The starting design is a 125-residue nanobody that lies across the helices of a phage protein from Enterobacteriaceae.

Target sequence: MNKNTYDTIYSLINYYEDDYLLPLNRAELEAYKENTPAALNEAFKHWDLAVCAFEHLSKRVEMLCKRENAYLTADQIWELSNWIEDIESDIRYVGDGLVELAQRLGAITEE

Starting binder: QVQLQESGGGLVQAGGSLRLSCAASGRRISTYNVGWYRQAPGKEREFVATILFDGSTIYADSVKGRFTISRDNAKNTVYLQMNSLKPEDTAVYYCAASLYVGIGGITAAESYRYWGQGTQVTVSS

Co-folded model of the target and the binder:
Amino acid sequence: MNKNTYDTIYSLINYYEDDYLLPLNRAELEAYKENTPAALNEAFKHWDLAVCAFEHLSKRVEMLCKRENAYLTADQIWELSNWIEDIESDIRYVGDGLVELAQRLGAITEE
Amino acid sequence: QVQLQESGGGLVQAGGSLRLSCAASGRRISTYNVGWYRQAPGKEREFVATILFDGSTIYADSVKGRFTISRDNAKNTVYLQMNSLKPEDTAVYYCAASLYVGIGGITAAESYRYWGQGTQVTVSS
């Protein structure tokens, strides 16, 4: 088993979380705390970045799991795939929440 | 894939201490808000404590000053240090995690997407 392949994919996902999800989480928390159009717009910007980068991450992880299949166990593939699916679901839920917040602010704040 | 496993529960005398652990499997929890909830028999599940991704903490009034939540990112584990335990602290304690803050707020159970199976804490008088 090639431990380097699993560690490489694991690190790619960790870098994505550090670079895109942490800033998104910070911006989301600030939007809910401040409840202002400016904070909400900042959260949407981070959400857009996280979505775009996730599409690239997801395709890259899928490709690596297929190409390097001989160096990964079934359990490792299952774990990495579930991790990617969880991130996708989390990002969608964040987006839904931001849209709902925007709707609550829309009558008072015109962008 | 995000699996949370609680441990450290047990039987303890009133006034005693216990430390609960919540270990995440295969995923870093440093980007997540991690909280503890408890449910006593015949009662509703209640918020205990949360540690946010940025390290800030929130406690229910009933445990403030007695319980401390902390995170060890190297061990991928969140801890709940419970001191000065009382019989009313008897409950199943659940660990929960979420990437985001939902509309119900960070202390609302519906804001947490991932849940452990629970660990029993029993405080005898």
């Amino acid at each position: 088993m090639n431990k380097n392949t699993y560690d490489t994919i694991y690190s790619l996902i960790n870098y994505y979380e550090d670079d895109y999800l942490l800033p998104l989480n910070r911006a989301e928390l600030e939007a809910y705390k401040e409840n202002t159009p400016a904070a909400l717009n900042e959260a949407f910007k981070h959400w857009d970045l996280a979505v775009c980068a996730f599409e690239h991450l997801s395709k890259r992880v899928e490709m690596l799991c297929k190409r390097e299949n001989a160096y990964l166990t079934a359990d490792q593939i299952w774990e990495l795939s579930n991790w990617i699916e969880d991130i996708e679901s989390d990002i969608r839920y964040v987006g839904d929440g931001l849209v709902e917040l925007a709707q609550r602010l829309g009558a008072i704040t015109e962008e | 894939q995000v699996q949370l496993q609680e441990s450290g529960g047990g039987l303890v005398q009133a006034g005693g201490s216990l430390r609960l652990s919540c270990a995440a499997s295969g995923r870093r929890i440093s980007t997540y808000n991690v909280g503890w909830y408890r449910q006593a028999p015949g009662k509703e599940r209640e918020f205990v404590a949360t540690i946010l991704f940025d390290g800030s903490t929130i406690y229910a009034d009933s445990v403030k000053g007695r319980f401390t939540i902390s995170r060890d990112n190297a061990k991928n584990t969140v801890y709940l240090q419970m001191n000065s335990l009382k019989p009313e602290d008897t409950a199943v304690y659940y660990c929960a995690a979420s990437l985001y803050v939902g509309i119900g707020g960070i202390t609302a159970a519906e804001s947490y997407r991932y849940w452990g199976q629970g660990t029993q804490v029993t405080v005898s008088s």

In the binder's CDR1, R27 and R28 pair with target acids D86, E17 and D18. In CDR2, L52 and F53 cover target L29, while CDR3 reaches from target L21 to E100. Every structure and outcome here is computed: the verdicts come from a modelled interface, with no laboratory measurement behind them. Each round is compared with the reference, the best design so far.

## Round 1: position 113

Binder R113 forms a salt bridge with target D90 and a hydrogen bond with S89. What does R to D at position 113 do?

Result: It is predicted to weaken binding greatly, and the reference stands. No reliable pose emerges. The new acid is probably repelled by target D90 and D86.

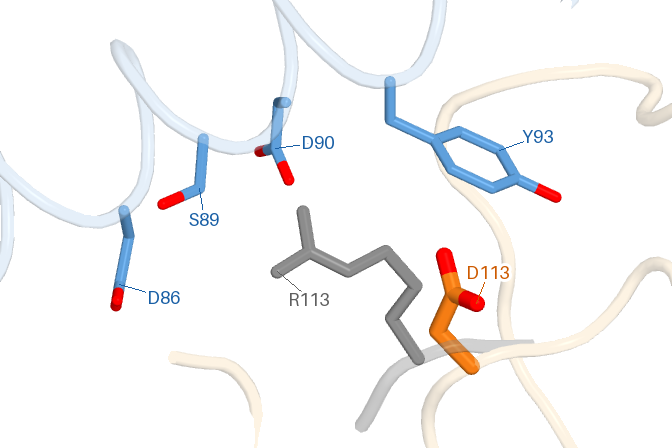
R to D at position 113 near target D86, S89 and D90, with the old side chain gray, the new one orange and target residues blue. In every panel, a dashed line is a polar contact in that particular model; the text counts only contacts that most of the models share.

## Round 2: position 53

Binder F53 rests against target L22, N25, R26 and L29. How does F to R at position 53 fare?

Result: The variant is a poorer predicted binder and is dropped. Its placement is uncertain, but arginine plausibly suits neither the target's leucines nor its positive R26.

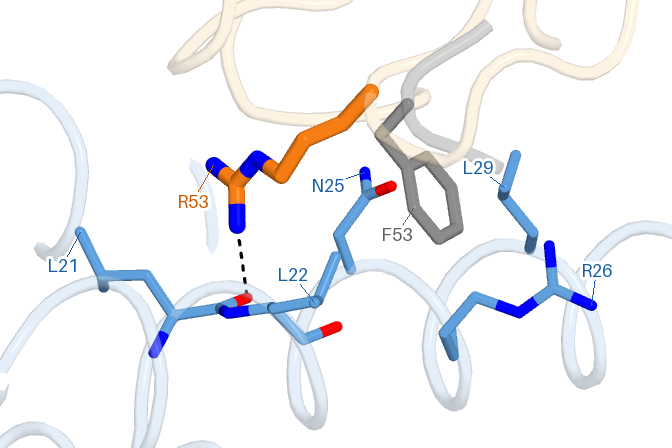
F to R at position 53, with target L22, N25, R26 and L29.

## Round 3: positions 28 and 100

Binder R28 engages target N14, E17 and D18, and binder Y100 touches target Y93 and V94. What follows from R to Q at position 28 with Y to N at position 100?

Result: Predicted binding is about unchanged, so the reference stays. Q28 holds no lasting contact, while N100 lies against target D90 and V94. New contacts elsewhere, including a hydrogen bond from binder Y114 to target D86, may offset the lost salt bridges.

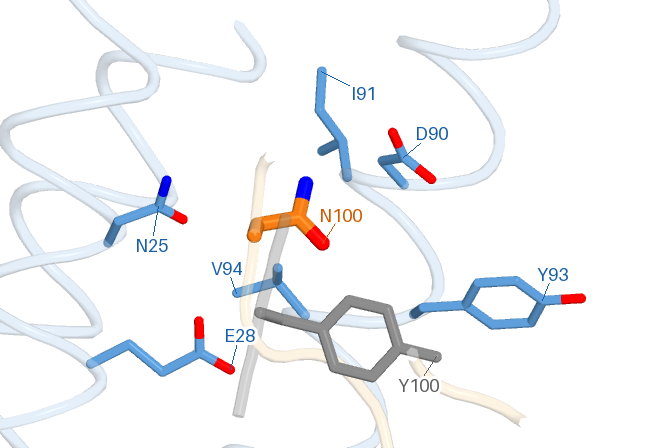
Y to N at position 100, with target D90, Y93 and V94.

## Round 4: positions 33 and 102

Binder N33 and G102 only graze target N25 and Y32, respectively. What about N to Y at position 33 with G to W at position 102?

Result: The calculation disfavors the pair, and neither is kept. It yields no dependable pose. The large rings may crowd the interface, though either could be responsible.

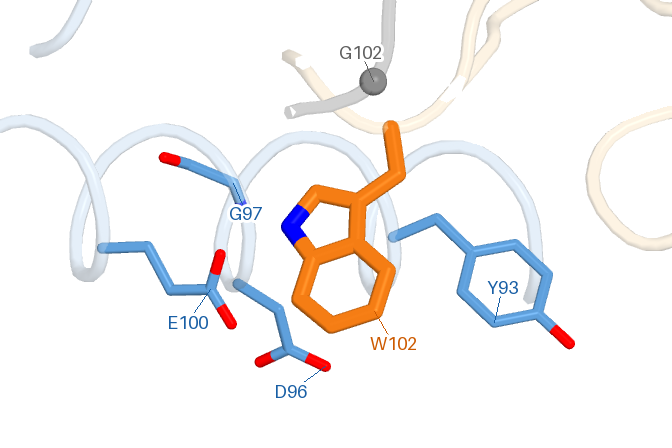
G to W at position 102, with target Y93, D96, G97 and E100.

## Round 5: position 27

Binder R27 lies against target W83 and forms a salt bridge with D86. What is the effect of R to E at position 27?

Result: The replacement is expected to reduce affinity sharply and is discarded. The binder cannot be placed with confidence. Charge reversal likely turns attraction to target D86 into repulsion.

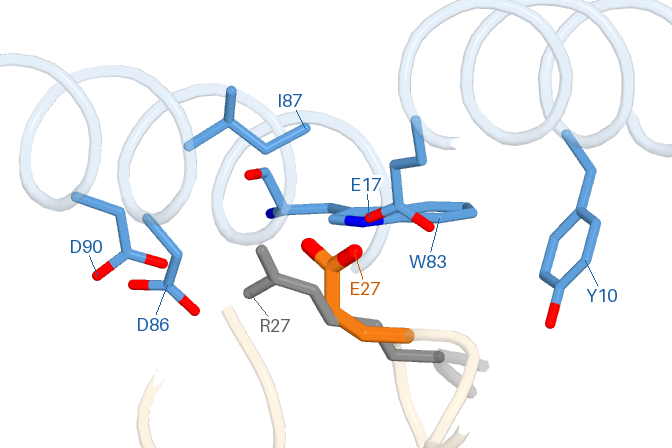
R to E at position 27, laid onto the earlier design's pose, with target Y10, W83 and D86.

## Round 6: positions 31 and 110

Binder T31 touches target L22, and binder E110 just brushes target Y93. How do T to S at position 31 and E to L at position 110 fare together?

Result: The predicted effect is negative, leaving the reference in place. Losing threonine's methyl group beside target L22 could matter, but with two replacements and no trustworthy pose, the cause is open.

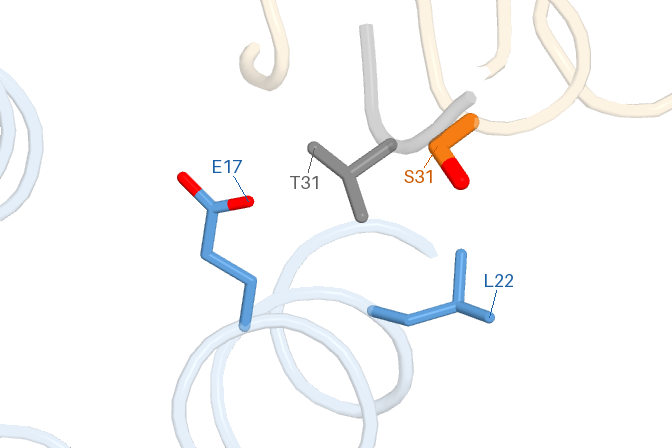
T to S at position 31, with target E17 and L22.

## Round 7: positions 27 and 31

Binder R27 meets target W83 and D86, and binder T31 meets target L22. What happens with R to N at position 27 and T to D at position 31?

Result: This is a poorer predicted binder, and it is set aside. The pose is unresolved. Both replacements make CDR1 less positive, which may suit the acidic target surface less well.

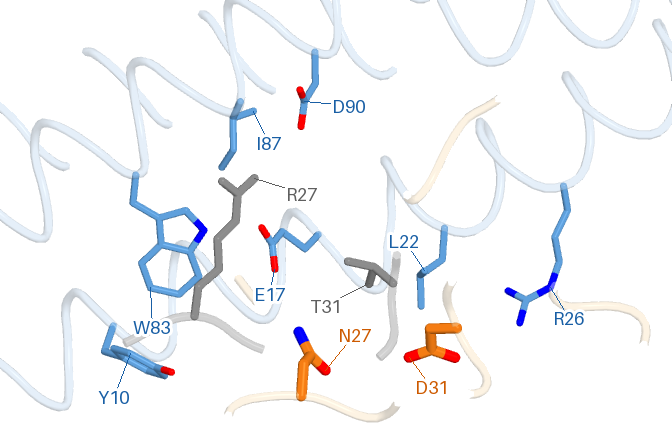
R to N at position 27 and T to D at position 31, with target E17, L22 and W83.

## Round 8: position 99

Binder L99 sits against target L21, and its backbone hydrogen bonds to N25. What does L to R at position 99 do?

Result: It is predicted to strengthen binding greatly, and the variant becomes the reference. R99 keeps both contacts and adds salt bridges to target E17 and D90. Binder R113 and Y114 also gain polar contacts with target D86. Arginine probably fits because its long stem stands in for leucine while its charged tip links two target acids.

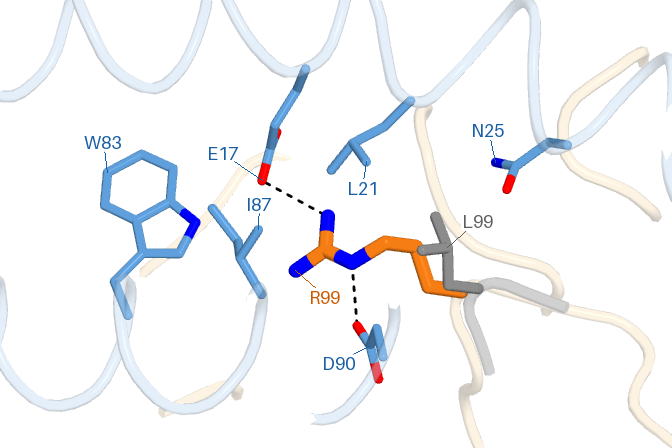
L to R at position 99, with target E17, L21, N25 and D90.

## Round 9: positions 104 and 113

Binder G104 has no regular partner, while R113 now engages target D86, S89 and D90. What comes of G to Y at position 104 with R to G at position 113?

Result: The pair is favored by the calculation, and both join R99 in the new reference. Neither new residue contacts the target steadily, so local contacts do not explain the gain, and neither can be credited alone. Elsewhere, binder Q1 gains a backbone hydrogen bond to target D86, and binder Y114 gains a hydrogen bond to target D90. With R99 serving that acid, R113 may be dispensable.

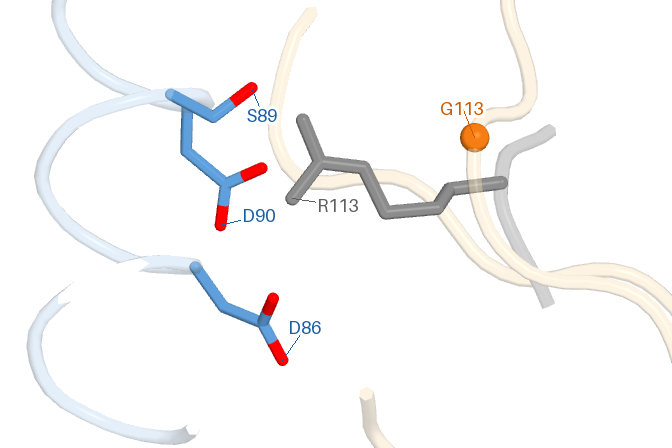
R to G at position 113, with target D86, S89 and D90.

## Round 10: positions 28 and 99

Binder R28 engages target N14, E17 and D18, and binder R99 bridges target E17 and D90. What about R to K at position 28 with R to Y at position 99?

Result: The predicted effect is strongly negative, and the reference holds. No convincing pose is found. Losing the charge at position 99 is the likelier cause, since round 3 tolerates losing R28, but the replacements are not tested separately.

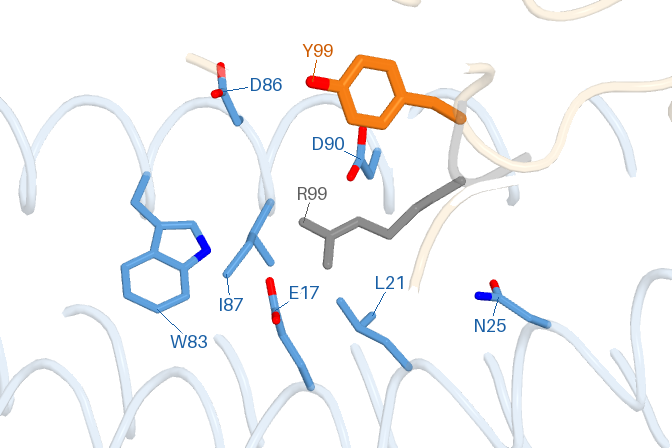
R to Y at position 99, with target E17, N25 and D90.

## Round 11: positions 27 and 103

Binder R27 contacts target W83 and D86, and binder I103 lies against target E100 and R104. How do R to F at position 27 and I to R at position 103 fare?

Result: The predicted effect is roughly neutral, and neither is carried forward. F27 finds no stable partner. R103 forms a salt bridge with target E100, makes a backbone hydrogen bond to E28, and touches Y32, Y93 and G97. A gain at one site may cancel a loss at the other.

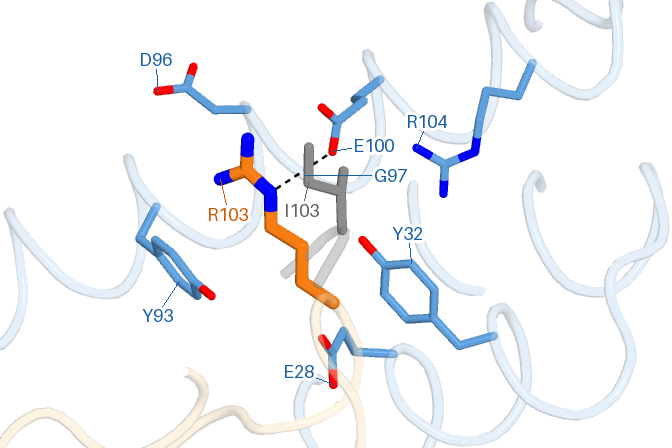
I to R at position 103, with target E28, Y32, Y93 and E100.

## Round 12: positions 99 and 101

Binder R99 pairs with target E17 and D90, and binder V101 nestles against target E28 and Y32. What follows from R to S at position 99 with V to R at position 101?

Result: The variant is a much poorer predicted binder and is dropped. The pose shifts, leaving S99 with a hydrogen bond to target D90 and binder R101 against target Y93. The lost salt bridges probably matter, though added bulk at position 101 may contribute.

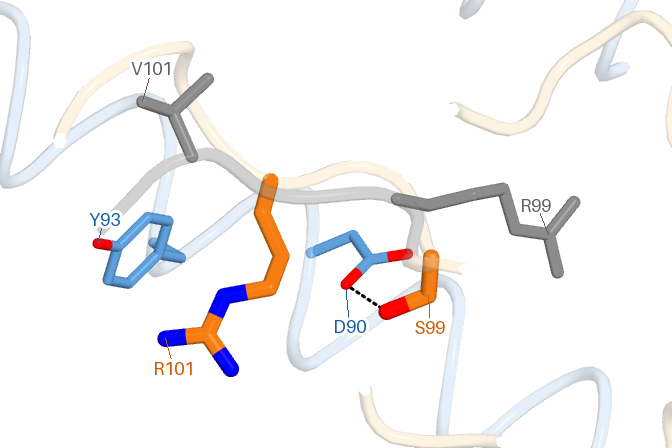
R to S at position 99 and V to R at position 101, with the old binder laid onto the new pose beside target D90 and Y93.

## Round 13: position 100

Binder Y100 leans on target Y93. What is the effect of Y to R at position 100?

Result: The calculation strongly disfavors it, and the reference stays. R100 still touches target Y93 and gains a salt bridge with D90, but binder R99 loses its close packing against that acid. The neighbouring arginines may compete for one partner, a problem the neutral asparagine of round 3 would avoid.

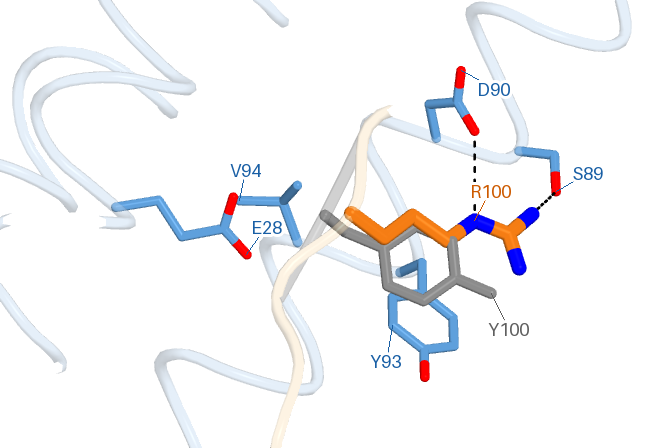
Y to R at position 100, with target D90, Y93 and V94.

## Round 14: positions 101 and 114

Binder V101 touches target E28 and Y32, and binder Y114 hydrogen bonds to target D90 and the backbone of D86. What happens with V to E at position 101 and Y to N at position 114?

Result: Together they are expected to reduce affinity greatly, and neither is kept. E101 only skims target E28, L29 and Y93, and binder N114 makes no lasting contact. Repulsion from target E28 and loss of the tyrosine's reach are both plausible causes.

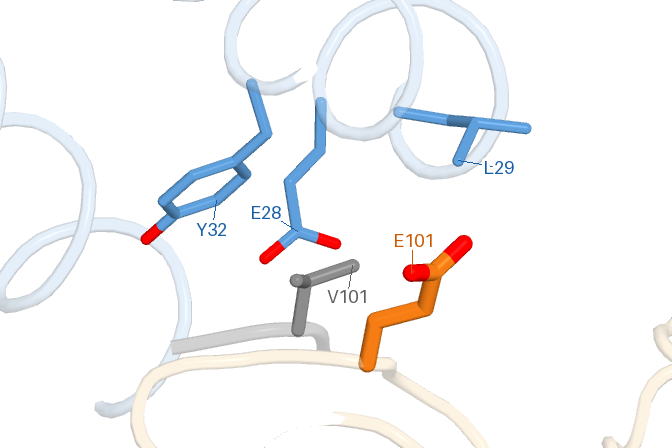
V to E at position 101, with target E28, L29 and Y32.

## Round 15: position 102

Binder G102 lightly brushes target E28 and Y32. What does G to V at position 102 do?

Result: It is predicted to weaken binding severely, so glycine stays. V102 presses against target E28, while binder R27, R99 and Y114 lose packing around target D86 and D90. Despite some gains elsewhere, the branched side chain seems to nudge the binder out of its fit.

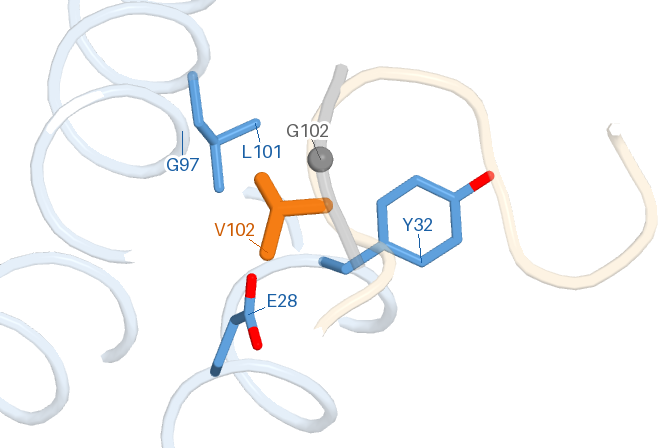
G to V at position 102, with target E28, Y32, G97 and L101.

## Round 16: position 102

Binder G102 again starts in marginal contact with target E28 and Y32. How does G to S at position 102 fare?

Result: Predicted binding is essentially level, and the reference is retained. S102 grazes target Y32, and binder V101 gains a backbone hydrogen bond to that tyrosine. Set beside valine and tryptophan, this suggests room for only a small residue.

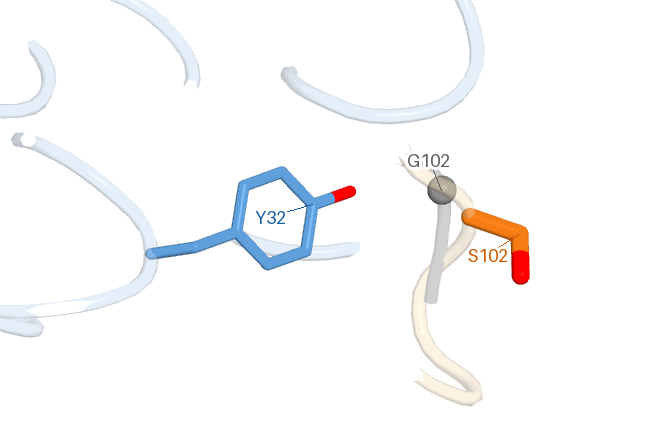
G to S at position 102, with target Y32.

## What does this target want?

The best design is the reference from round 9, a far better predicted binder than the start. It carries L to R at position 99, G to Y at position 104 and R to G at position 113.

Final binder: QVQLQESGGGLVQAGGSLRLSCAASGRRISTYNVGWYRQAPGKEREFVATILFDGSTIYADSVKGRFTISRDNAKNTVYLQMNSLKPEDTAVYYCAASRYVGIYGITAAESYGYWGQGTQVTVSS

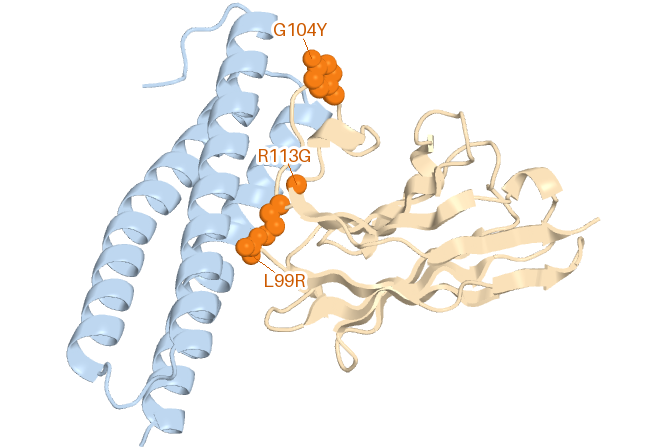
The final complex, with the target pale blue, the binder pale orange and the side chains that differ from the start as orange spheres.

The predictions favor well-placed positive charge facing the target's acids, above all binder R99 between target E17 and D90. Binder R27 and R28 add salt bridges, although each can be lost in a paired replacement with little net change. Position 113 does not need its arginine in the final design.

Around these charges, the calculation favors uncharged packing: binder F53 on target L29, and probably binder T31 on target L22, binder V101 on target E28 and Y32, and binder Y114 along target D86 and D90. Those last three are only changed in pairs, so their individual importance is less certain.

The predictions argue against acids at binder positions 27 and 113, arginine at 53 or 100, and bulky side chains at 102, where glycine or serine fits.